The target was Protein FMP52, mitochondrial, from Lachancea.

Target sequence: MSSRALIIGATGLCGSAFVKYVAKDPSFTEIATISRKALNGNYDGKVRSLILEDSSNWSAAVPENYDILFSGLATTRGEAGKENFYKVDHDMNLQLARSAKEKGYSTYVVVSSTGADENSMFYYMKTKGELERDILALGFERTIILRPGPLLGERTKSKGLLNGLSSKIGSIVYRTKLQSVFGCPVYGDEVAKVGVKLALDTSDTAKIKIVESAEILRLAGV

Starting minibinder sequence: SDDDDSEEDDEIAKELSEFLKDLFPEMDQFILFLKRLKKFIDDNVDSPDEKEYLKNFIRKLAKEMKKYYPEEDREILLKEAEKILN

This is the structural model for those sequences.
Amino acid sequence: MSSRALIIGATGLCGSAFVKYVAKDPSFTEIATISRKALNGNYDGKVRSLILEDSSNWSAAVPENYDILFSGLATTRGEAGKENFYKVDHDMNLQLARSAKEKGYSTYVVVSSTGADENSMFYYMKTKGELERDILALGFERTIILRPGPLLGERTKSKGLLNGLSSKIGSIVYRTKLQSVFGCPVYGDEVAKVGVKLALDTSDTAKIKIVESAEILRLAGV
Amino acid sequence: SDDDDSEEDDEIAKELSEFLKDLFPEMDQFILFLKRLKKFIDDNVDSPDEKEYLKNFIRKLAKEMKKYYPEEDREILLKEAEKILN
């Protein structure tokens, strides 16, 4: 009935949405985050925010006696470079998940990507596929892998107002058969809403749940 | 004229690329989009002339998109786009 949640990647698009939806839900009695920077919201003291600029310290800081790890931890190749992208998206996610598993967490919810495939010839999709393989090997009681398509966020919303063509295309893509051509784009809020809903679903006995972007949209009520 | 149409296509490709760079921040995502778009064209466009026009537009789009991705990936992007279109 009561759950205690740790959220990593809590300042990113999906991670900040996880914090919002976890903080709103009365099922969560203790909520912690680990991030390099302060959170963008005020949660009336419901969220214990641990700010650690040196990410090498994060594994030890994973709190004991928690139940669920939500991970929105990710970067891009353009911002981080190839090596640092792998270190964040694969190595840090795995390291923190392993620490959580060793500390008795039962459930791991992670944001992967559409197209994740450890055999991919493309580095991004291969990295995501290797992450999925390696976290599944950790053997949490429940592992929920969310594979969103392109993420819609503040960046795409703002440009919609400044670019009439882009705004119209975005609206058409979101609600039409062209949605699948564009990879079923989703908002971070939709990803987080579904991730929290599935993590709290006590009627589901499946140990592994992999959720594709179209299913994320359906479960979010879109 | 043909010159005016080509200039309009260049500007449209540029504007579309500015939207798509935010939607597909990773090159891999754009490549998957191209695969899906090619399949959509094959399934829904009957005219060979229209297909060829759309393929050429996609080539322009890929050339505009490459600048948004790491330099090491740019030749890969254009090569994969040609594989998809052929």

All structures and outcomes here were computed, and none was tested experimentally.

## Step 1: Q29L, P70S, E80R

In the starting design, the first template, binder Q29 grazed target Y124, M125 and P150, P70 brushed target G78, and E80 rested against target F122. With all three mutated, predicted binding was much weaker. The variant could not be placed reliably on the target, leaving the cause unclear.

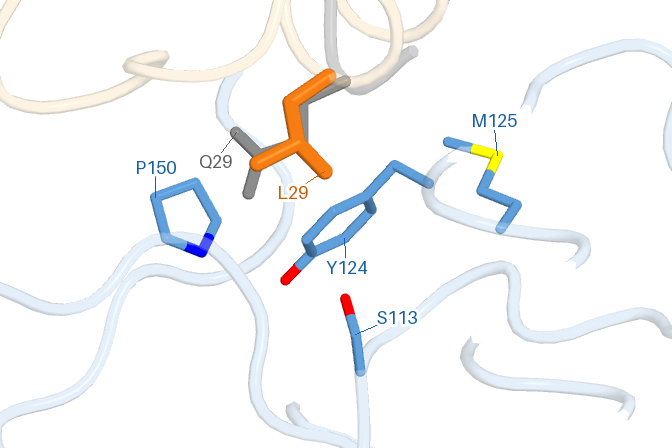
Q29L near target Y124, M125 and P150, with the old side chain gray, the new one orange and target residues blue. In every panel, a dashed line is a polar contact in that particular model; only those that persist from model to model count as bonds in the text.

## Step 2: F24Y

Binder F24, in the loop after helix 1, lay against target P150. F24Y was predicted to bind more tightly and became the template. Tyrosine kept that contact and hydrogen-bonded to the backbone of target F182, so its hydroxyl probably anchored an already well-placed ring. Binder R36 also gained a hydrogen bond to the backbone of target V181.

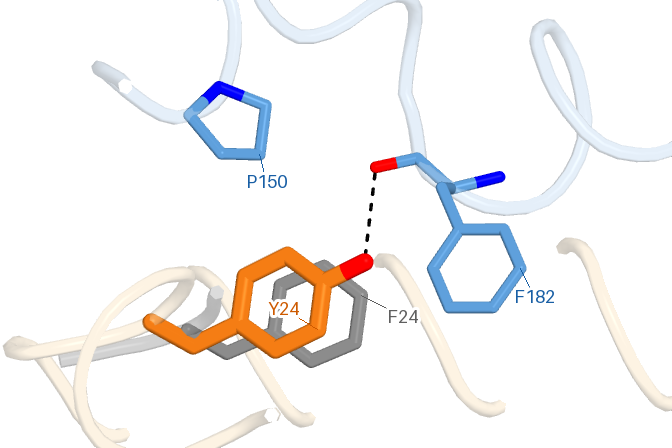
F24Y beside target P150 and F182.

## Step 3: E26K

In the same loop, binder E26 touched target R77 and Y124 and hydrogen-bonded to the R77 backbone. Lysine here made predicted binding much weaker. It kept only the Y124 contact, and although other binder residues reached R77, E72 and D73 lost their salt bridges to it. A positive charge probably suited this arginine's surroundings poorly.

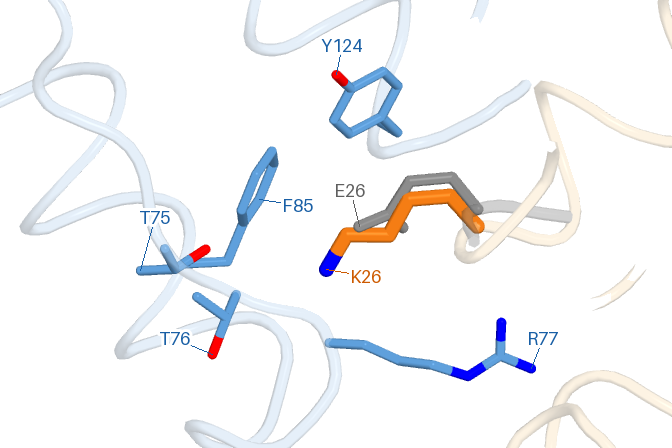
E26K with target T76, R77 and Y124.

## Step 4: E11K, I12L, E50L

Binder E11 and I12 in helix 1, and E50 in helix 3, had no lasting contact with the target. The triple mutant was predicted to bind more tightly and became the template. L12 met target L165 and binder F19 reached target V173, while binder L20 left target F182. Extended hydrophobic packing along helix 1 may have helped, but no mutation was tested alone.

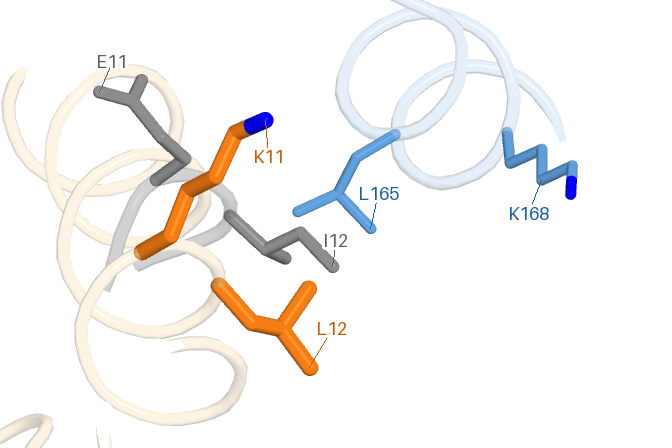
I12L and E11K near target L165 and K168.

## Step 5: E26R, F33Y, L37V

Binder E26 bonded to the backbone of target R77 and touched Y124. In helix 2, F33 lay against target V181 and F182, and L37 skimmed V181. Together, the mutations gave much weaker predicted binding, with no trustworthy placement. Another positive residue at 26 echoed step 3, though the other changes could also have contributed.

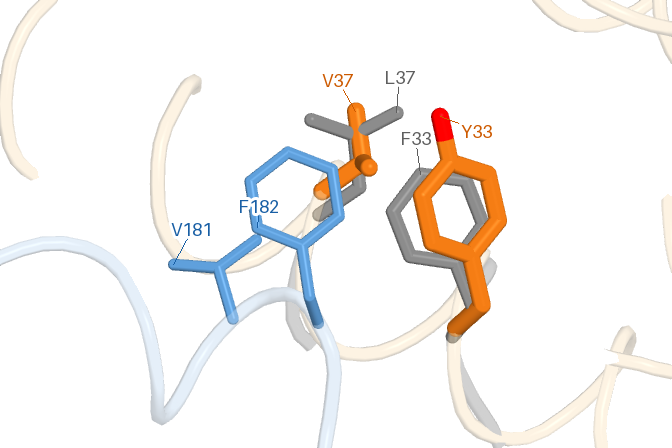
F33Y and L37V near target V181 and F182, with the variant overlaid on the earlier design's pose.

## Step 6: R36D

Binder R36, in helix 2, touched target V181 and G183 and hydrogen-bonded to the V181 backbone. R36D was predicted to bind far more weakly. Aspartate still touched V181 but lost the bond and the G183 contact, plausibly because it is short and cannot donate a hydrogen bond to a backbone carbonyl.

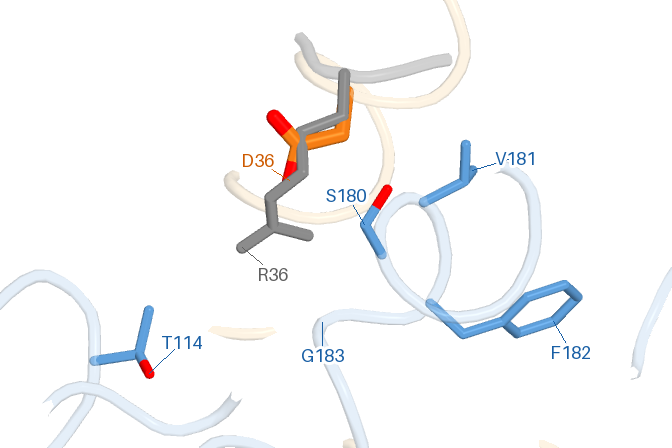
R36D beside target V181, F182 and G183.

## Step 7: R36F

The same binder arginine, with its contacts to target V181 and G183, was next replaced by phenylalanine. Predicted binding was again much weaker. The ring touched both residues but made no hydrogen bond, and binder F19 lost target V173. Bulk apparently could not substitute for arginine's polar tip.

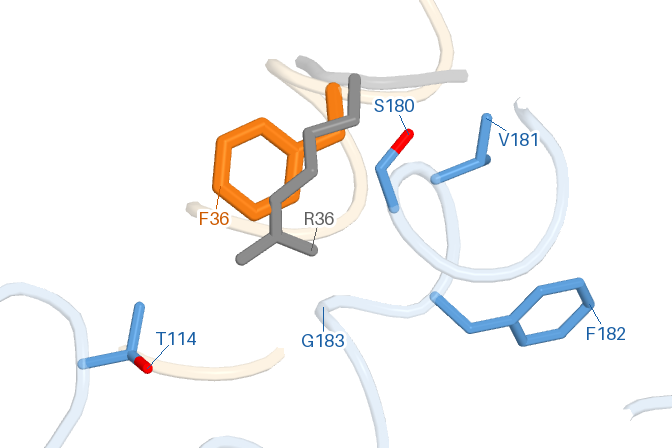
R36F beside target V181, F182 and G183.

## Step 8: L23Y

Binder L23, in helix 1, nestled against target P150 and P185. The tyrosine variant was predicted to bind much more weakly. Y23 kept those neighbors and added target L152 and F182, but binder F19 lost target I169 and V173. The larger ring may have disturbed how the helix sat, so extra local contact came at a cost elsewhere.

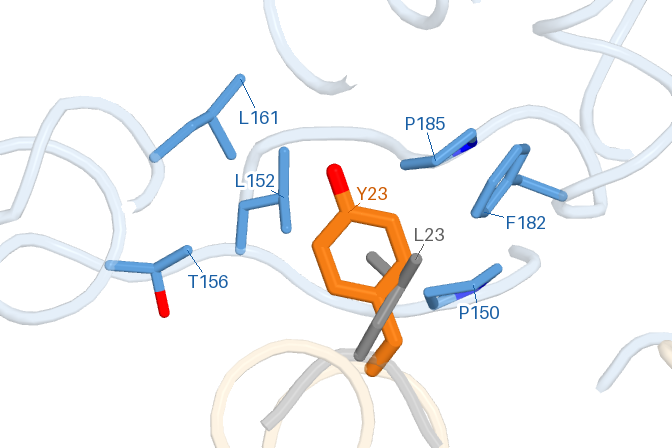
L23Y among target P150, L152, F182 and P185.

## Step 9: D28F, L32V, E72Y

In helix 2, binder D28 touched target F122, Y124 and M125, hydrogen-bonding to the backbones of the latter two, and L32 touched M125. In helix 4, E72 formed a salt bridge with target R77. Predicted binding was far weaker for the triple mutant, and the binder shifted. F28 kept its neighbors without the hydrogen bonds, V32 and Y72 made no lasting contact, and binder E26 and D73 lost their bonds to R77. Losing polar anchors was a likely cause, though the mutations' effects could not be separated.

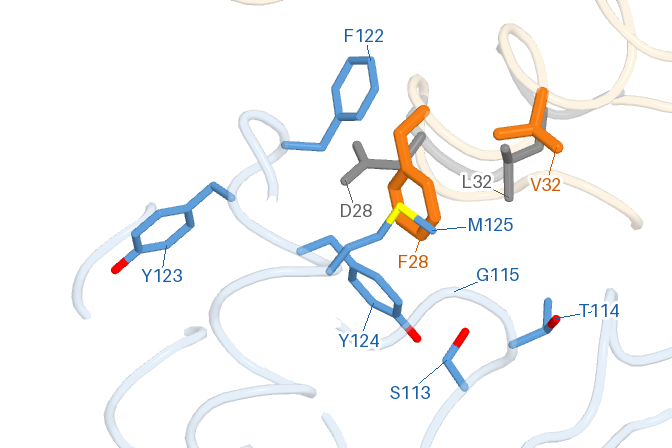
D28F and L32V near target F122, Y124 and M125.

## Step 10: L16S, E26D, R36Q

Binder L16, in helix 1, leaned on target I169, while E26 and R36 bonded to the backbones of target R77 and V181, respectively. This combination was predicted to bind much more weakly and had no dependable bound position. Each replacement shortened a contacting side chain, so any might have been responsible.

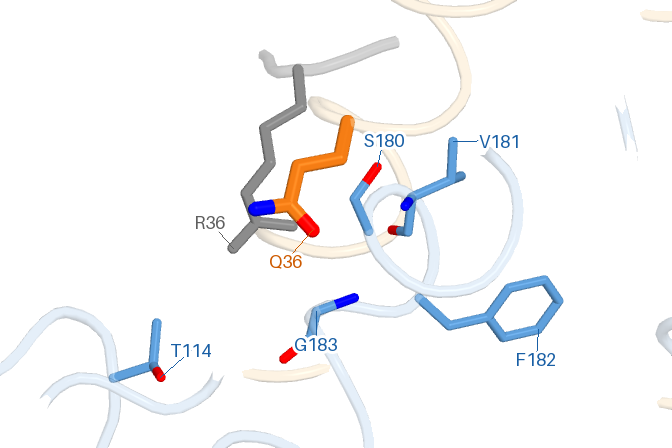
R36Q near target V181, F182 and G183.

## Step 11: R36V

Valine was tried in place of binder R36, the neighbor of target V181 and G183. It too gave much weaker predicted binding. Only the V181 contact remained at this position. Acidic, aromatic and small hydrophobic replacements had all lost the backbone hydrogen bond, suggesting that it was central to arginine's contribution.

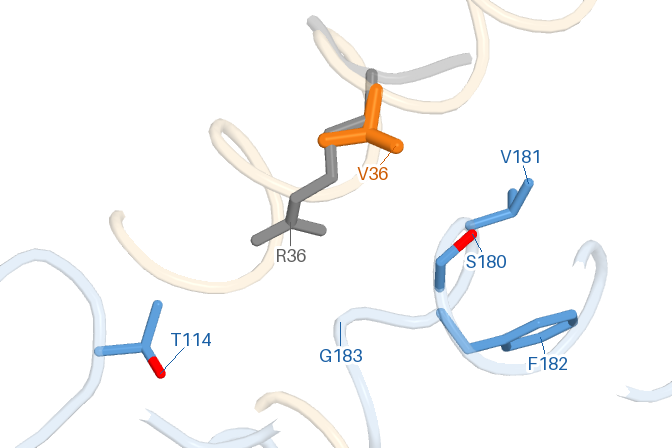
R36V beside target V181, F182 and G183.

## Step 12: F40Y

Farther along helix 2, binder F40 covered target L178 and V181. F40Y was predicted to bind more tightly and became the template. Tyrosine touched the same residues with no new hydrogen bond to the target, so the contacts did not explain the gain.

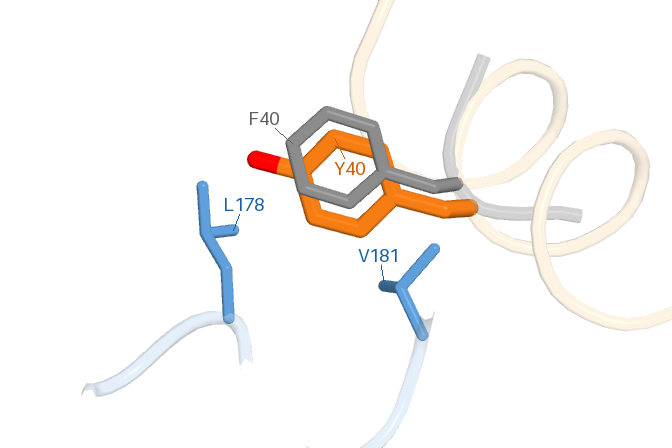
F40Y against target L178 and V181.

## Step 13: L12H, L23N, E72T

Binder L12 touched target L165, L23 sat against target P150, L152 and P185, and E72 paired with target R77. Replacing all three left predicted binding far weaker and the placement uncertain. Making hydrophobic contacts polar and removing a salt-bridging charge could each have hurt.

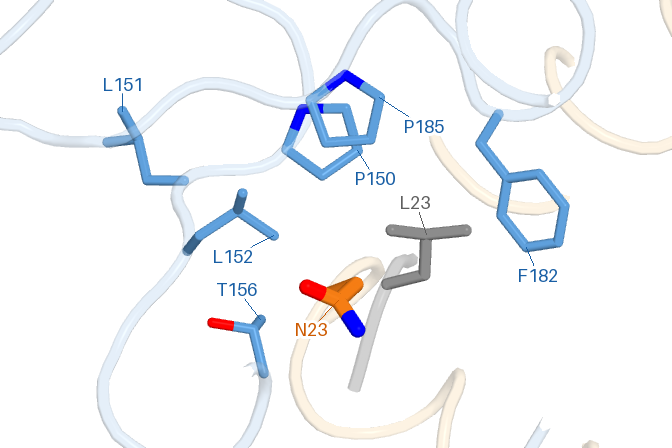
L23N near target P150, L152 and P185.

## Step 14: K66A

Binder K66, in helix 3, made no persistent target contact. With alanine, predicted binding was about the same, and the template was kept. A66 also stayed clear of the target, consistent with a position outside the interface.

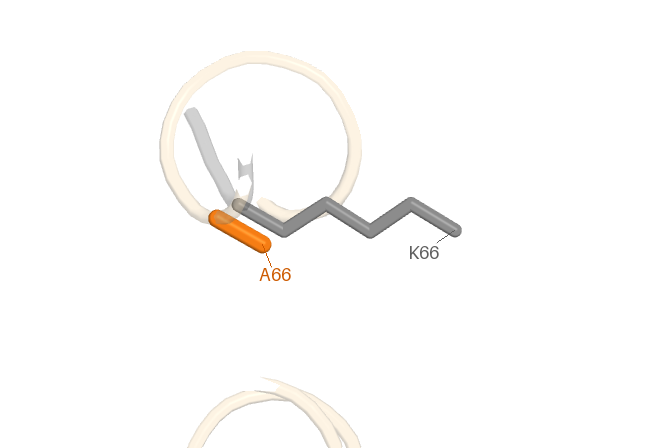
K66A, with no target residue close enough to draw.

## Step 15: S6G, L34V, K79R

Binder S6, L34 and K79, in helices 1, 2 and 4, all lacked steady contact with the target. The mutations left predicted binding essentially unchanged and were not carried forward. Only R79 reached the target, brushing M121, apparently too lightly to matter.

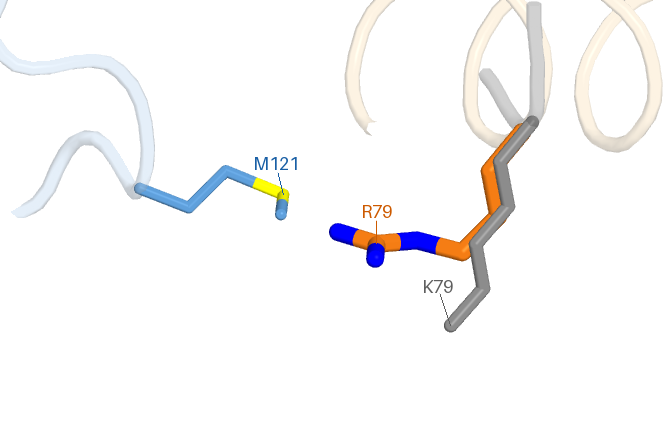
K79R near target M121.

## Step 16: L34V

Binder L34, which had no regular target partner, was then mutated alone. Predicted binding was similar to the template's, and the mutation was dropped. V34 gained no contact, which suggested that this position contributed little to the interface.

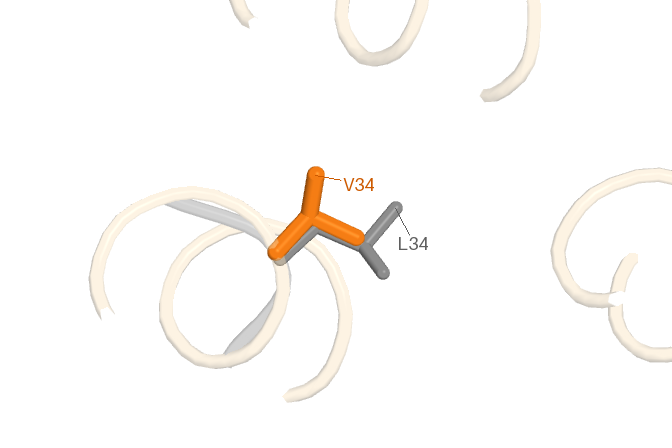
L34V, with no target residue near enough to show.

## The final design and the target's preferences

The best design came from step 12 and carried E11K, I12L, F24Y, F40Y and E50L. It was predicted to bind much more tightly than the start, with a confidently modelled interface.

Final sequence: SDDDDSEEDDKLAKELSEFLKDLYPEMDQFILFLKRLKKYIDDNVDSPDLKEYLKNFIRKLAKEMKKYYPEEDREILLKEAEKILN

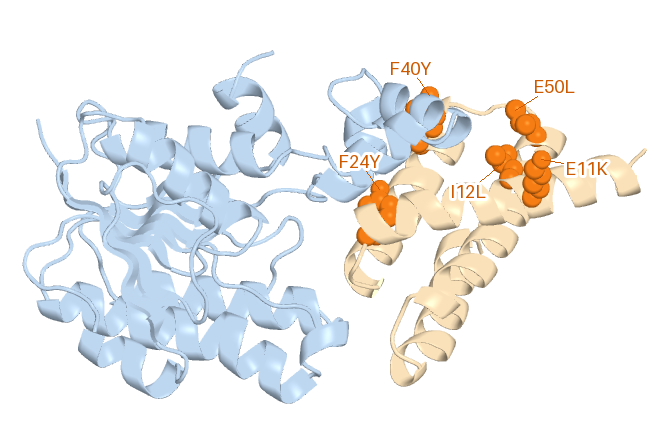
The final complex, with the target pale blue, the binder pale orange and side chains that differ from the start as orange spheres.

The predictions favored hydrophobic packing held by well-placed polar groups. In helix 1, binder L12, L16 and F19 covered target L165, I169 and V173, while L23 suited the surface at target P150 and P185 better than tyrosine did. In helix 2, binder F33, L37 and Y40 gathered around target V181, and I31 and L32 met target F122 and M125. Tyrosine was preferred to phenylalanine at binder positions 24 and 40.

Among polar contacts, single mutations supported binder Y24, E26 and R36, which bonded to the backbones of target F182, R77 and V181, respectively. Binder D28, bonded to the backbones of target Y124 and M125, and E72, paired with target R77, also looked worth keeping, though they were changed only in combinations. Binder D73 and D22 formed untested salt bridges with target R77 and K159. The predictions argued against a positive charge at binder position 26, a bulky ring at 23, and trading a backbone hydrogen bond for hydrophobic contact alone.